# Side-chain swaps in a nanobody against an archaeal ArsR family regulator

The target was an ArsR family transcriptional regulator from a Candidatus Woesearchaeota archaeon.

Target sequence: MINMNFHDEKTLFRTLFGDTPKIRVLEYLLEGRELDHSIGDIAEGAGINRVTLFRMWNEMGKAQIITHTRDIGNAKLYKLNVNNSYVKILVDLFDRIINVDFQEEKLKKKVLVQ

Starting nanobody, numbered sequentially along the chain: QVKLQESGGGLVQPGESLTLSCAVSVRTFYILYMGWYRQAPGKQREMVASIPARGRAFYLDSVKGRFTVSRDNTKNTVKLQMNSLKPEDTAIYYCNAYVYTGDRSESYWGQGTQVTVSS

Folding the sequences together gives this model.
């Protein structure tokens, strides 16, 4: 099975910022910020093809949004560059959005059970 | 104040299974992610698995397909099912909670539980 069910339904993050390839990649990197990932894993996890990911990768590297961490065999691994001030703001925003989304899900469940 | 209590570590033979469990005590804060890290002697602590309240879990490449993380949002517990254990999995395993306090996010850690896989 292709992991197309990773956020098959729109998340609040993608609803607010658009469900585009770049936003899907950012969401994957934000959710997996504690691990490094190969290009193949990022493309698969974000549900986009590798050509689309390649087109944005140089720009994200130049903006220091991502950073190279290590090599395993022929694969280069990358992660979100949490030392970048812009990325720190994005992480805080993302965490706040997740918190709001969770609180609203709790309220919906209470209303439906009544 | 956030308190974490791990259980389930032990000594096993290669190929066997263990389940780690962690209860997270928090009164007023939302736990964004729960998960497990490990540290072997002489190595840096590394994330093994992480799971948000909603959405997909993330795994260290070397444990994908063998380990499964799950969480119970009502009880604030996180479990790590470890199957097909290998000597390379020997480490102290730490429970982690990534908590949003209203103005920033912070990680809280358990004391650790030893997992030893020997032939």
């Amino acid at each position: 099975m292709i992991n197309m069910n990773f956020h098959d339904e729109k998340t609040l993050f993608r609803t607010l910022f658009g469900d585009t390839p770049k936003i899907r990649v950012l969401e994957y990197l934000l959710e997996g910020r504690e691990l490094d990932h190969s290009i193949g894993d990022i493309a698969e996890g974000a549900g986009i093809n590798r050509v689309t990911l390649f087109r944005m990768w140089n720009e994200m590297g130049k903006a220091q949004i991502i950073t190279h961490t290590r090599d395993i065999g022929n694969a280069k691994l990358y992660k979100l560059n949490v030392n970048n001030s812009y990325v720190k703001i994005l992480v805080d925003l993302f965490d706040r959005i997740i918190n709001v989304d969770f609180q609203e899900e709790k309220l919906k469940k209470k209303v439906l059970v009544q | 104040q956030v308190k974490l209590q791990e259980s389930g570590g032990g000594l096993v033979q290669p190929g066997e299974s263990l389940t780690l469990s962690c209860a997270v005590s928090v009164r007023t804060f939302y736990i964004l992610y729960m998960g497990w890290y490990r540290q072997a002697p002489g190595k840096q602590r590394e994330m093994v698995a992480s799971i948000p309240a909603r959405g997909r879990a993330f795994y260290l490449d070397s444990v994908k397909g063998r380990f499964t993380v799950s969480r119970d949002n009502t009880k604030n517990t996180v479990k790590l099912q470890m199957n097909s254990l290998k000597p390379e999995d020997t480490a102290i395993y730490y429970c982690n909670a990534y908590v949003y306090t209203g103005d920033r996010s912070e990680s809280y850690w358990g004391q650790g539980t030893q997992v030893t896989v020997s032939s």

All structures and binding outcomes here come from computed predictions of the interface, and none was measured.

1. The first candidate changed G to T at position 55, in CDR2, and ranked lower than its parent, the starting nanobody. Glycine had made no lasting contact, whereas threonine lay against the target's E31 and hydrogen-bonded to it. These gains do not explain the result, though a branched side chain may have strained a loop that relied on glycine's flexibility. The swap was dropped.

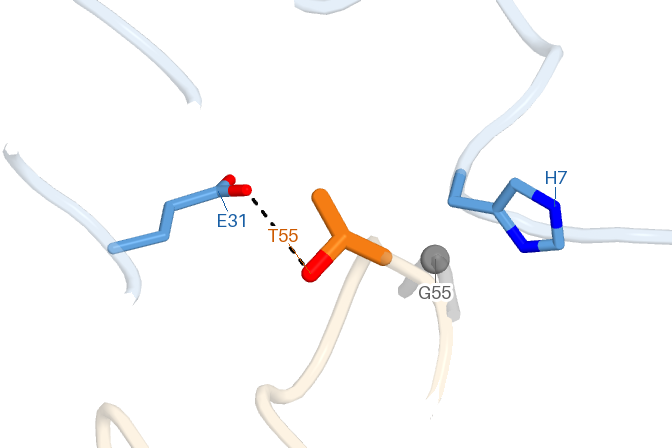
G to T at position 55 near target H7 and E31, with the old binder laid onto the new pose, the old side chain gray, the new one orange and target residues blue. In every panel, a dashed line is a polar contact in that particular model; the text follows the consensus of the predictions, so the two can differ.

2. With F to I at position 58, in CDR2, predicted affinity decreased sharply. The phenylalanine ring had rested against the target's Y28, E31, G32 and H37, but with isoleucine the complex could not be modelled with confidence. Hydrophobicity alone was apparently insufficient at a site that had held a broad, flat ring. The parent was kept.

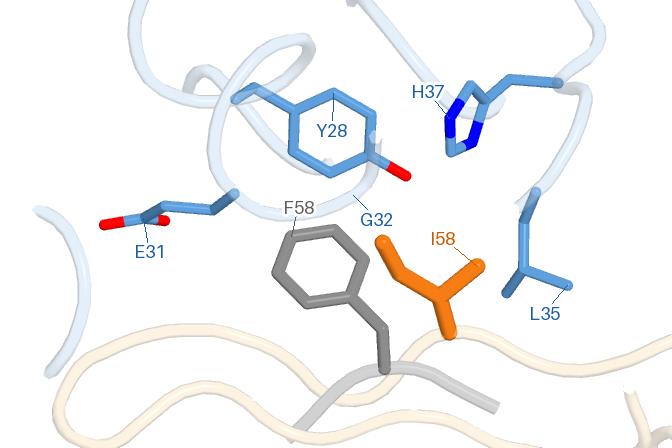
F to I at position 58, with target Y28, E31, G32, L35 and H37.

3. Swapping D to E at position 103, in CDR3, left predicted binding essentially unchanged. Aspartate had only grazed the target's R96. Glutamate hydrogen-bonded to that residue through the binder's backbone, and the binder's Y98 settled against target D95. The longer acid formed no salt bridge, which may be why it brought no advantage, and it was not adopted.

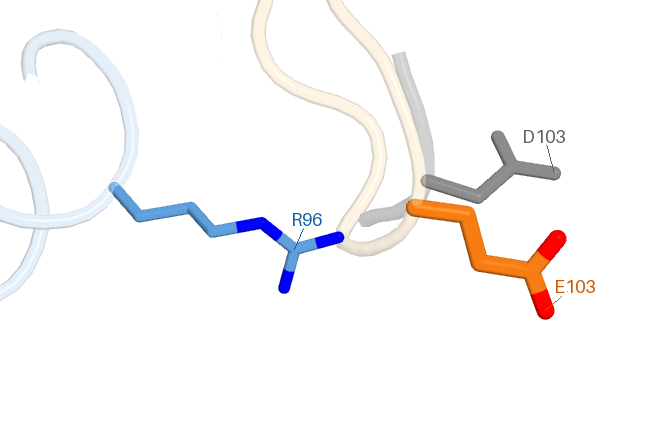
D to E at position 103, with target R96.

4. The candidate with Y to K at position 33, in CDR1, ranked higher. Tyrosine had simply leaned on the target's E31. Lysine hydrogen-bonded to the backbone of that residue and formed a salt bridge with target E34, while the binder's Y98 gained contact with target D95. A flexible, positive side chain seemed to suit this acidic stretch, even with the like charge of target R33 nearby. This candidate became the parent.

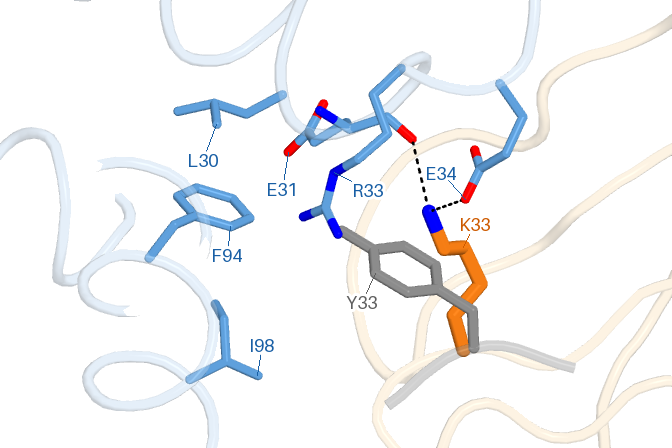
Y to K at position 33, with target L30, E31, R33, E34, F94 and I98.

5. Predicted binding was greatly reduced by L to V at position 32, in CDR1. Leucine had fitted against D95 and I98 on a target helix, and valine kept no stable contact. The binder's Y98 also lost its packing against target D95, although its A53 gained contact with target F102. Valine, shorter by one carbon, probably could not reach the helix. Leucine stayed.

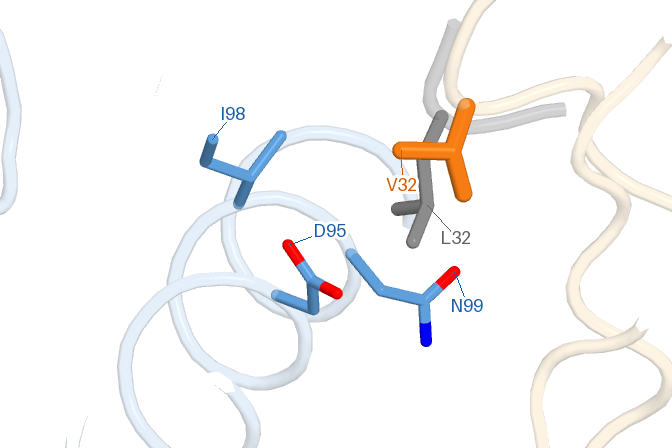
L to V at position 32, with target D95, I98 and N99.

6. After R to V at position 56, in CDR2, the candidate ranked about level with the parent. Arginine had lain against the target's Y28 and G45, formed a salt bridge with E31 and hydrogen-bonded to the backbone of G45. Valine retained none of this. Elsewhere, the binder's P52 met target E31 and its Y30 parted from target N99. Arginine's contacts seemed to be worth little on balance, perhaps because ordering and desolvating a long, charged side chain is costly. The parent was retained.

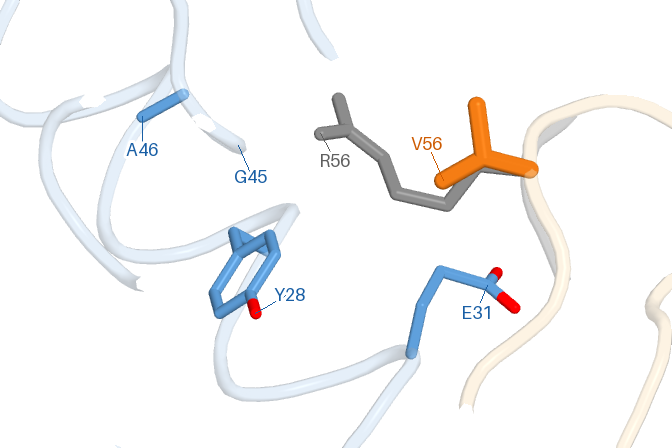
R to V at position 56, with target Y28, E31, G45 and A46.

7. Predicted affinity increased with Y to N at position 30, in CDR1. Tyrosine had covered the target's I98, N99 and F102. Asparagine still touched F102 and added hydrogen bonds to N99, Q103 and K106, while the binder's A53 also came against F102. A small amide can both donate and accept hydrogen bonds, which plausibly matched the polar side chains on this helix face better than a ring did. The swap was carried forward alongside K33.

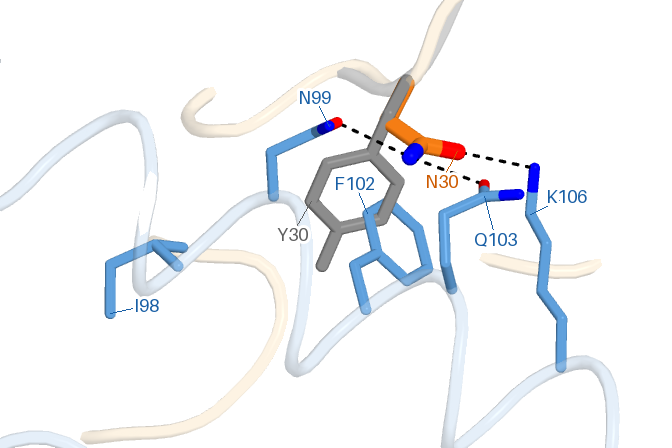
Y to N at position 30, with target I98, N99, F102, Q103 and K106.

8. A swap of L to W at position 32 ranked lower. Leucine had contacted the target's D95, I98 and N99, but tryptophan found no persistent partner. The binder's N30 lost its hydrogen bonds to target N99 and Q103 and its contact with F102. New contacts, from binder I31 and R54 to target F102 and from binder L60 to target L35, did not compensate. The bulky ring probably shifted the binder, and together with the valine result it suggested a site closely sized to leucine. The parent stood.

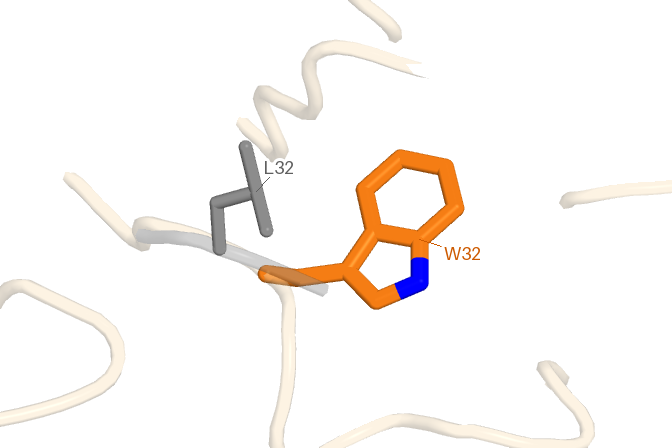
L to W at position 32, with the old binder laid onto the new pose and no target residue close enough to be drawn.

9. Changing N to W at position 30 reduced predicted binding. Tryptophan lay across the target's F102, Q103 and K106, but the hydrogen bonds from asparagine to N99, Q103 and K106 were gone. Both aromatic residues tried here had now ranked below the amide, suggesting that polar pairing mattered more than covered surface. Asparagine was kept.

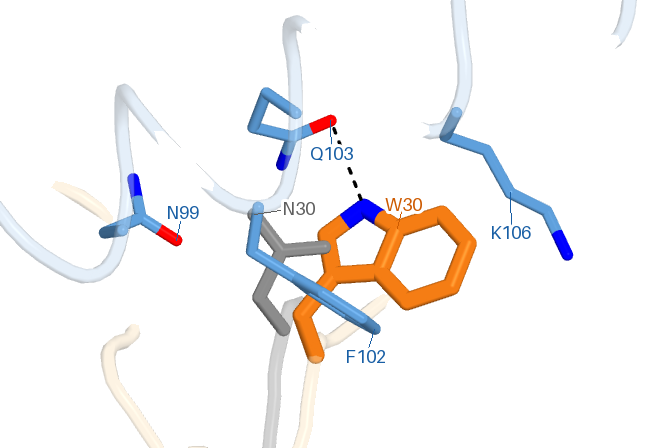
N to W at position 30, with target N99, F102, Q103 and K106.

10. For Y to F at position 100, in CDR3, predicted affinity stayed about the same. Removing the hydroxyl cost a hydrogen bond to the target's R96, while the ring remained against R96 and N99. That bond therefore appeared dispensable, as is common when water can satisfy the same groups. The swap was not taken up.

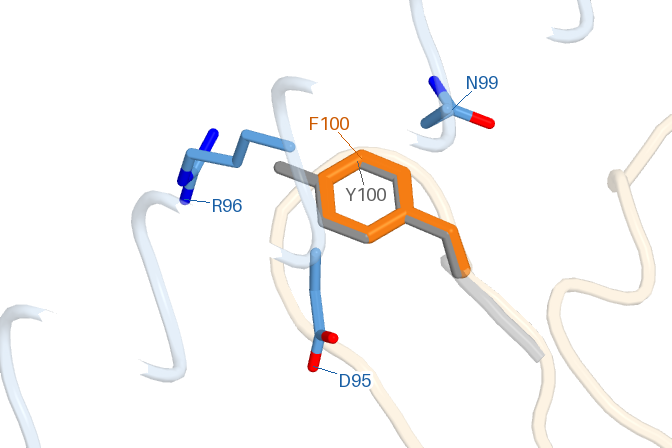
Y to F at position 100, with target D95, R96 and N99.

11. The candidate carrying F to P at position 58 ranked lower. Proline still met the target's Y28 and G32 but lost phenylalanine's contacts with E31 and H37. The binder's K33 and R56 also gave up their hydrogen bonds to the backbone of target E31 and G45, respectively. Binder S50 and P52 engaged target E31 instead, and binder L60 met target L35. The interface seemed to rearrange around the small ring without recovering what the aromatic one had supplied, and the parent remained.

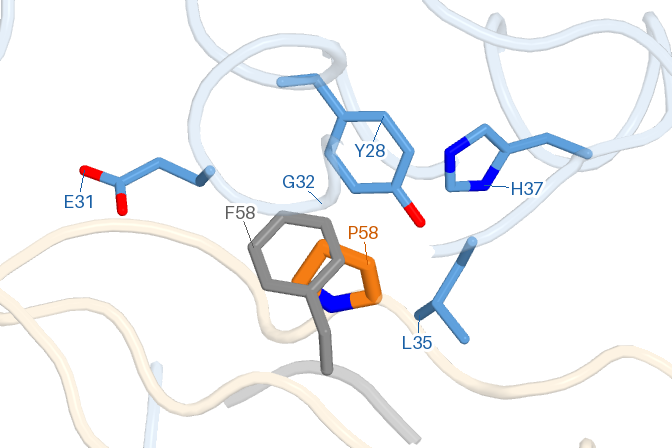
F to P at position 58, with target Y28, E31, G32, L35 and H37.

12. Predicted binding was about unchanged by Y to L at position 98, in CDR3. Tyrosine had hydrogen-bonded to the target's R33 and D95 and rested against D95, whereas leucine only brushed them. The binder's Y100 and S105 gained packing against target D95, and its R56 against target F6, which may have offset the loss. Tyrosine stayed in the parent.

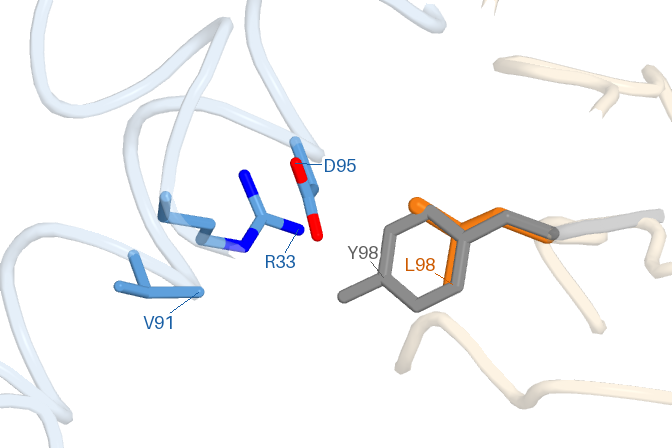
Y to L at position 98, with target R33, V91 and D95.

13. With F to N at position 58, the candidate ranked far lower. Asparagine hydrogen-bonded to the backbone of the target's E31 but gave up the ring's packing against Y28, E31, G32 and H37. A salt bridge between binder K64 and target D41 also disappeared. Like isoleucine and proline, asparagine presumably lacked the flat surface this patch favored. The swap was discarded.

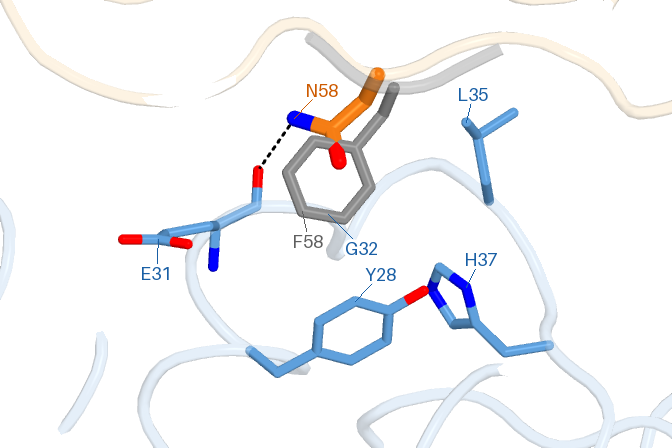
F to N at position 58, with target Y28, E31, G32, L35 and H37.

14. Exchanging K to L at position 33 decreased predicted affinity. Leucine had no enduring contact, so the salt bridge to the target's E34 and the hydrogen bond to the backbone of E31 were lost. Neither relief from the like charge of target R33 nor a new contact between binder R56 and target F6 made up for them. As with the tyrosine comparison, lysine's advantage seemed to lie in its charged tip, and it was retained.

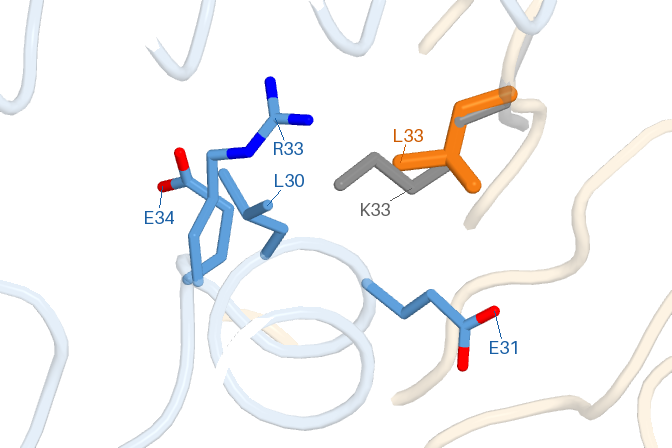
K to L at position 33, with target L30, E31, R33 and E34.

15. Predicted binding was improved by P to G at position 52, in CDR2. Neither residue made a sustained contact with the target, so the effect appeared indirect. The binder's R54 gained a salt bridge with target E9, its K33 drew against target E34, and its R56 traded packing on target G45 for E31. Replacing rigid proline with flexible glycine may have let the loop and its neighbors settle more favorably. This candidate became the parent.

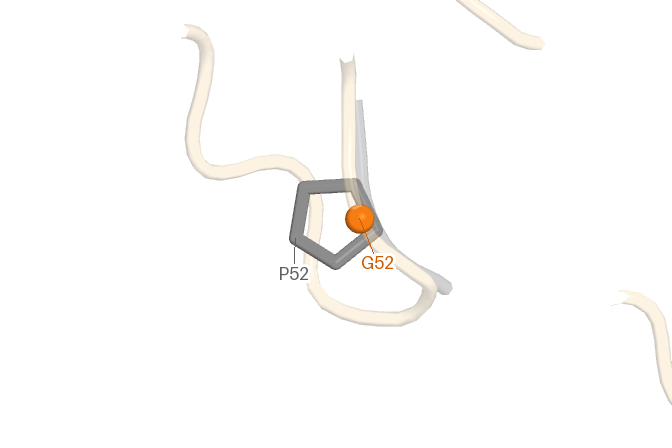
P to G at position 52, with no target residue close enough to be drawn.

16. A candidate with F to Y at position 58 ranked about the same as the parent. Tyrosine preserved the packing against the target's Y28, E31 and G32 and added a hydrogen bond to E31, but lost H37. Nearby contacts shifted: binder R56 lost its salt bridge to target E31, while binder L60 met target L35. Of the replacements at this position, only the aromatic one held level, which supported the ring as the important feature. Phenylalanine was kept.

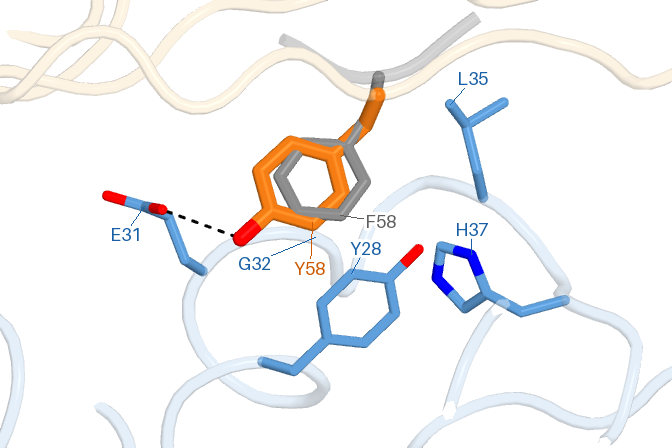
F to Y at position 58, with target Y28, E31, G32, L35 and H37.

17. Swapping D to Y at position 103 made no appreciable difference to predicted affinity. Both residues hydrogen-bonded to the target's R96 through the binder's backbone. Since aspartate, glutamate and tyrosine all fared alike, the side chain probably contributed little. The parent was unchanged.

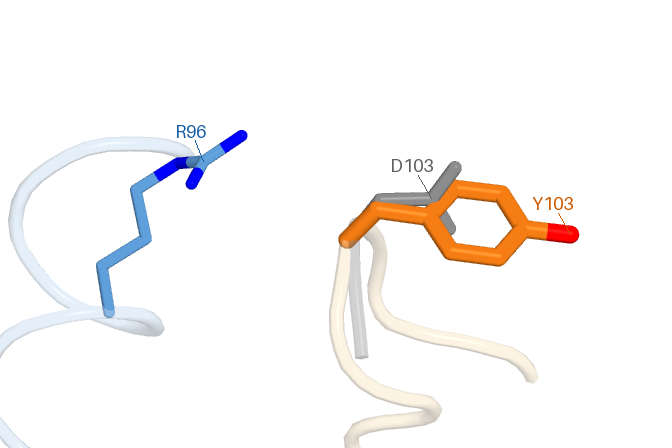
D to Y at position 103, with target R96.

The best design overall was candidate 15, which combined Y to K at position 33, Y to N at position 30 and P to G at position 52. It ranked far higher than the starting nanobody, and its interface was predicted with confidence.

Final nanobody: QVKLQESGGGLVQPGESLTLSCAVSVRTFNILKMGWYRQAPGKQREMVASIGARGRAFYLDSVKGRFTVSRDNTKNTVKLQMNSLKPEDTAIYYCNAYVYTGDRSESYWGQGTQVTVSS

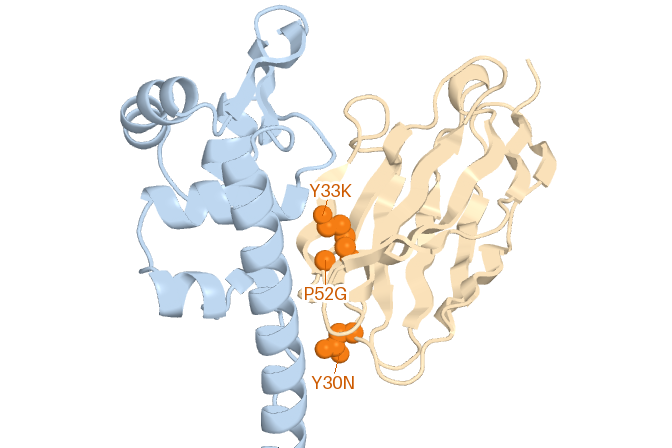
The whole final complex, with the target pale blue, the binder pale orange and the side chains that differ from the start as orange spheres.

The predictions favored a binder that gripped two regions of this target. Along the target helix from D95 to K106, they favored leucine at binder position 32, fitted against D95, I98 and N99, and a small amide at position 30, hydrogen-bonded to N99, Q103 and K106. On the target stretch from Y28 to H37, they favored an aromatic ring at binder position 58 and lysine at position 33, paired with target E34 and the backbone of E31. Within CDR2, glycine was preferred at positions 52 and 55, probably for its backbone freedom.

Binder positions 56, 98, 100 and 103 tolerated the swaps tried, despite their modelled contacts. Binder R54 formed salt bridges with target E9, D101 and E105, and framework M47 lay against target E34 and L35, but neither was varied, so their importance remained untested. The predictions argued against a non-aromatic residue at binder position 58, a shorter or much bulkier one at 32, large rings at 30, loss of the positive charge at 33, proline at 52 and threonine at 55.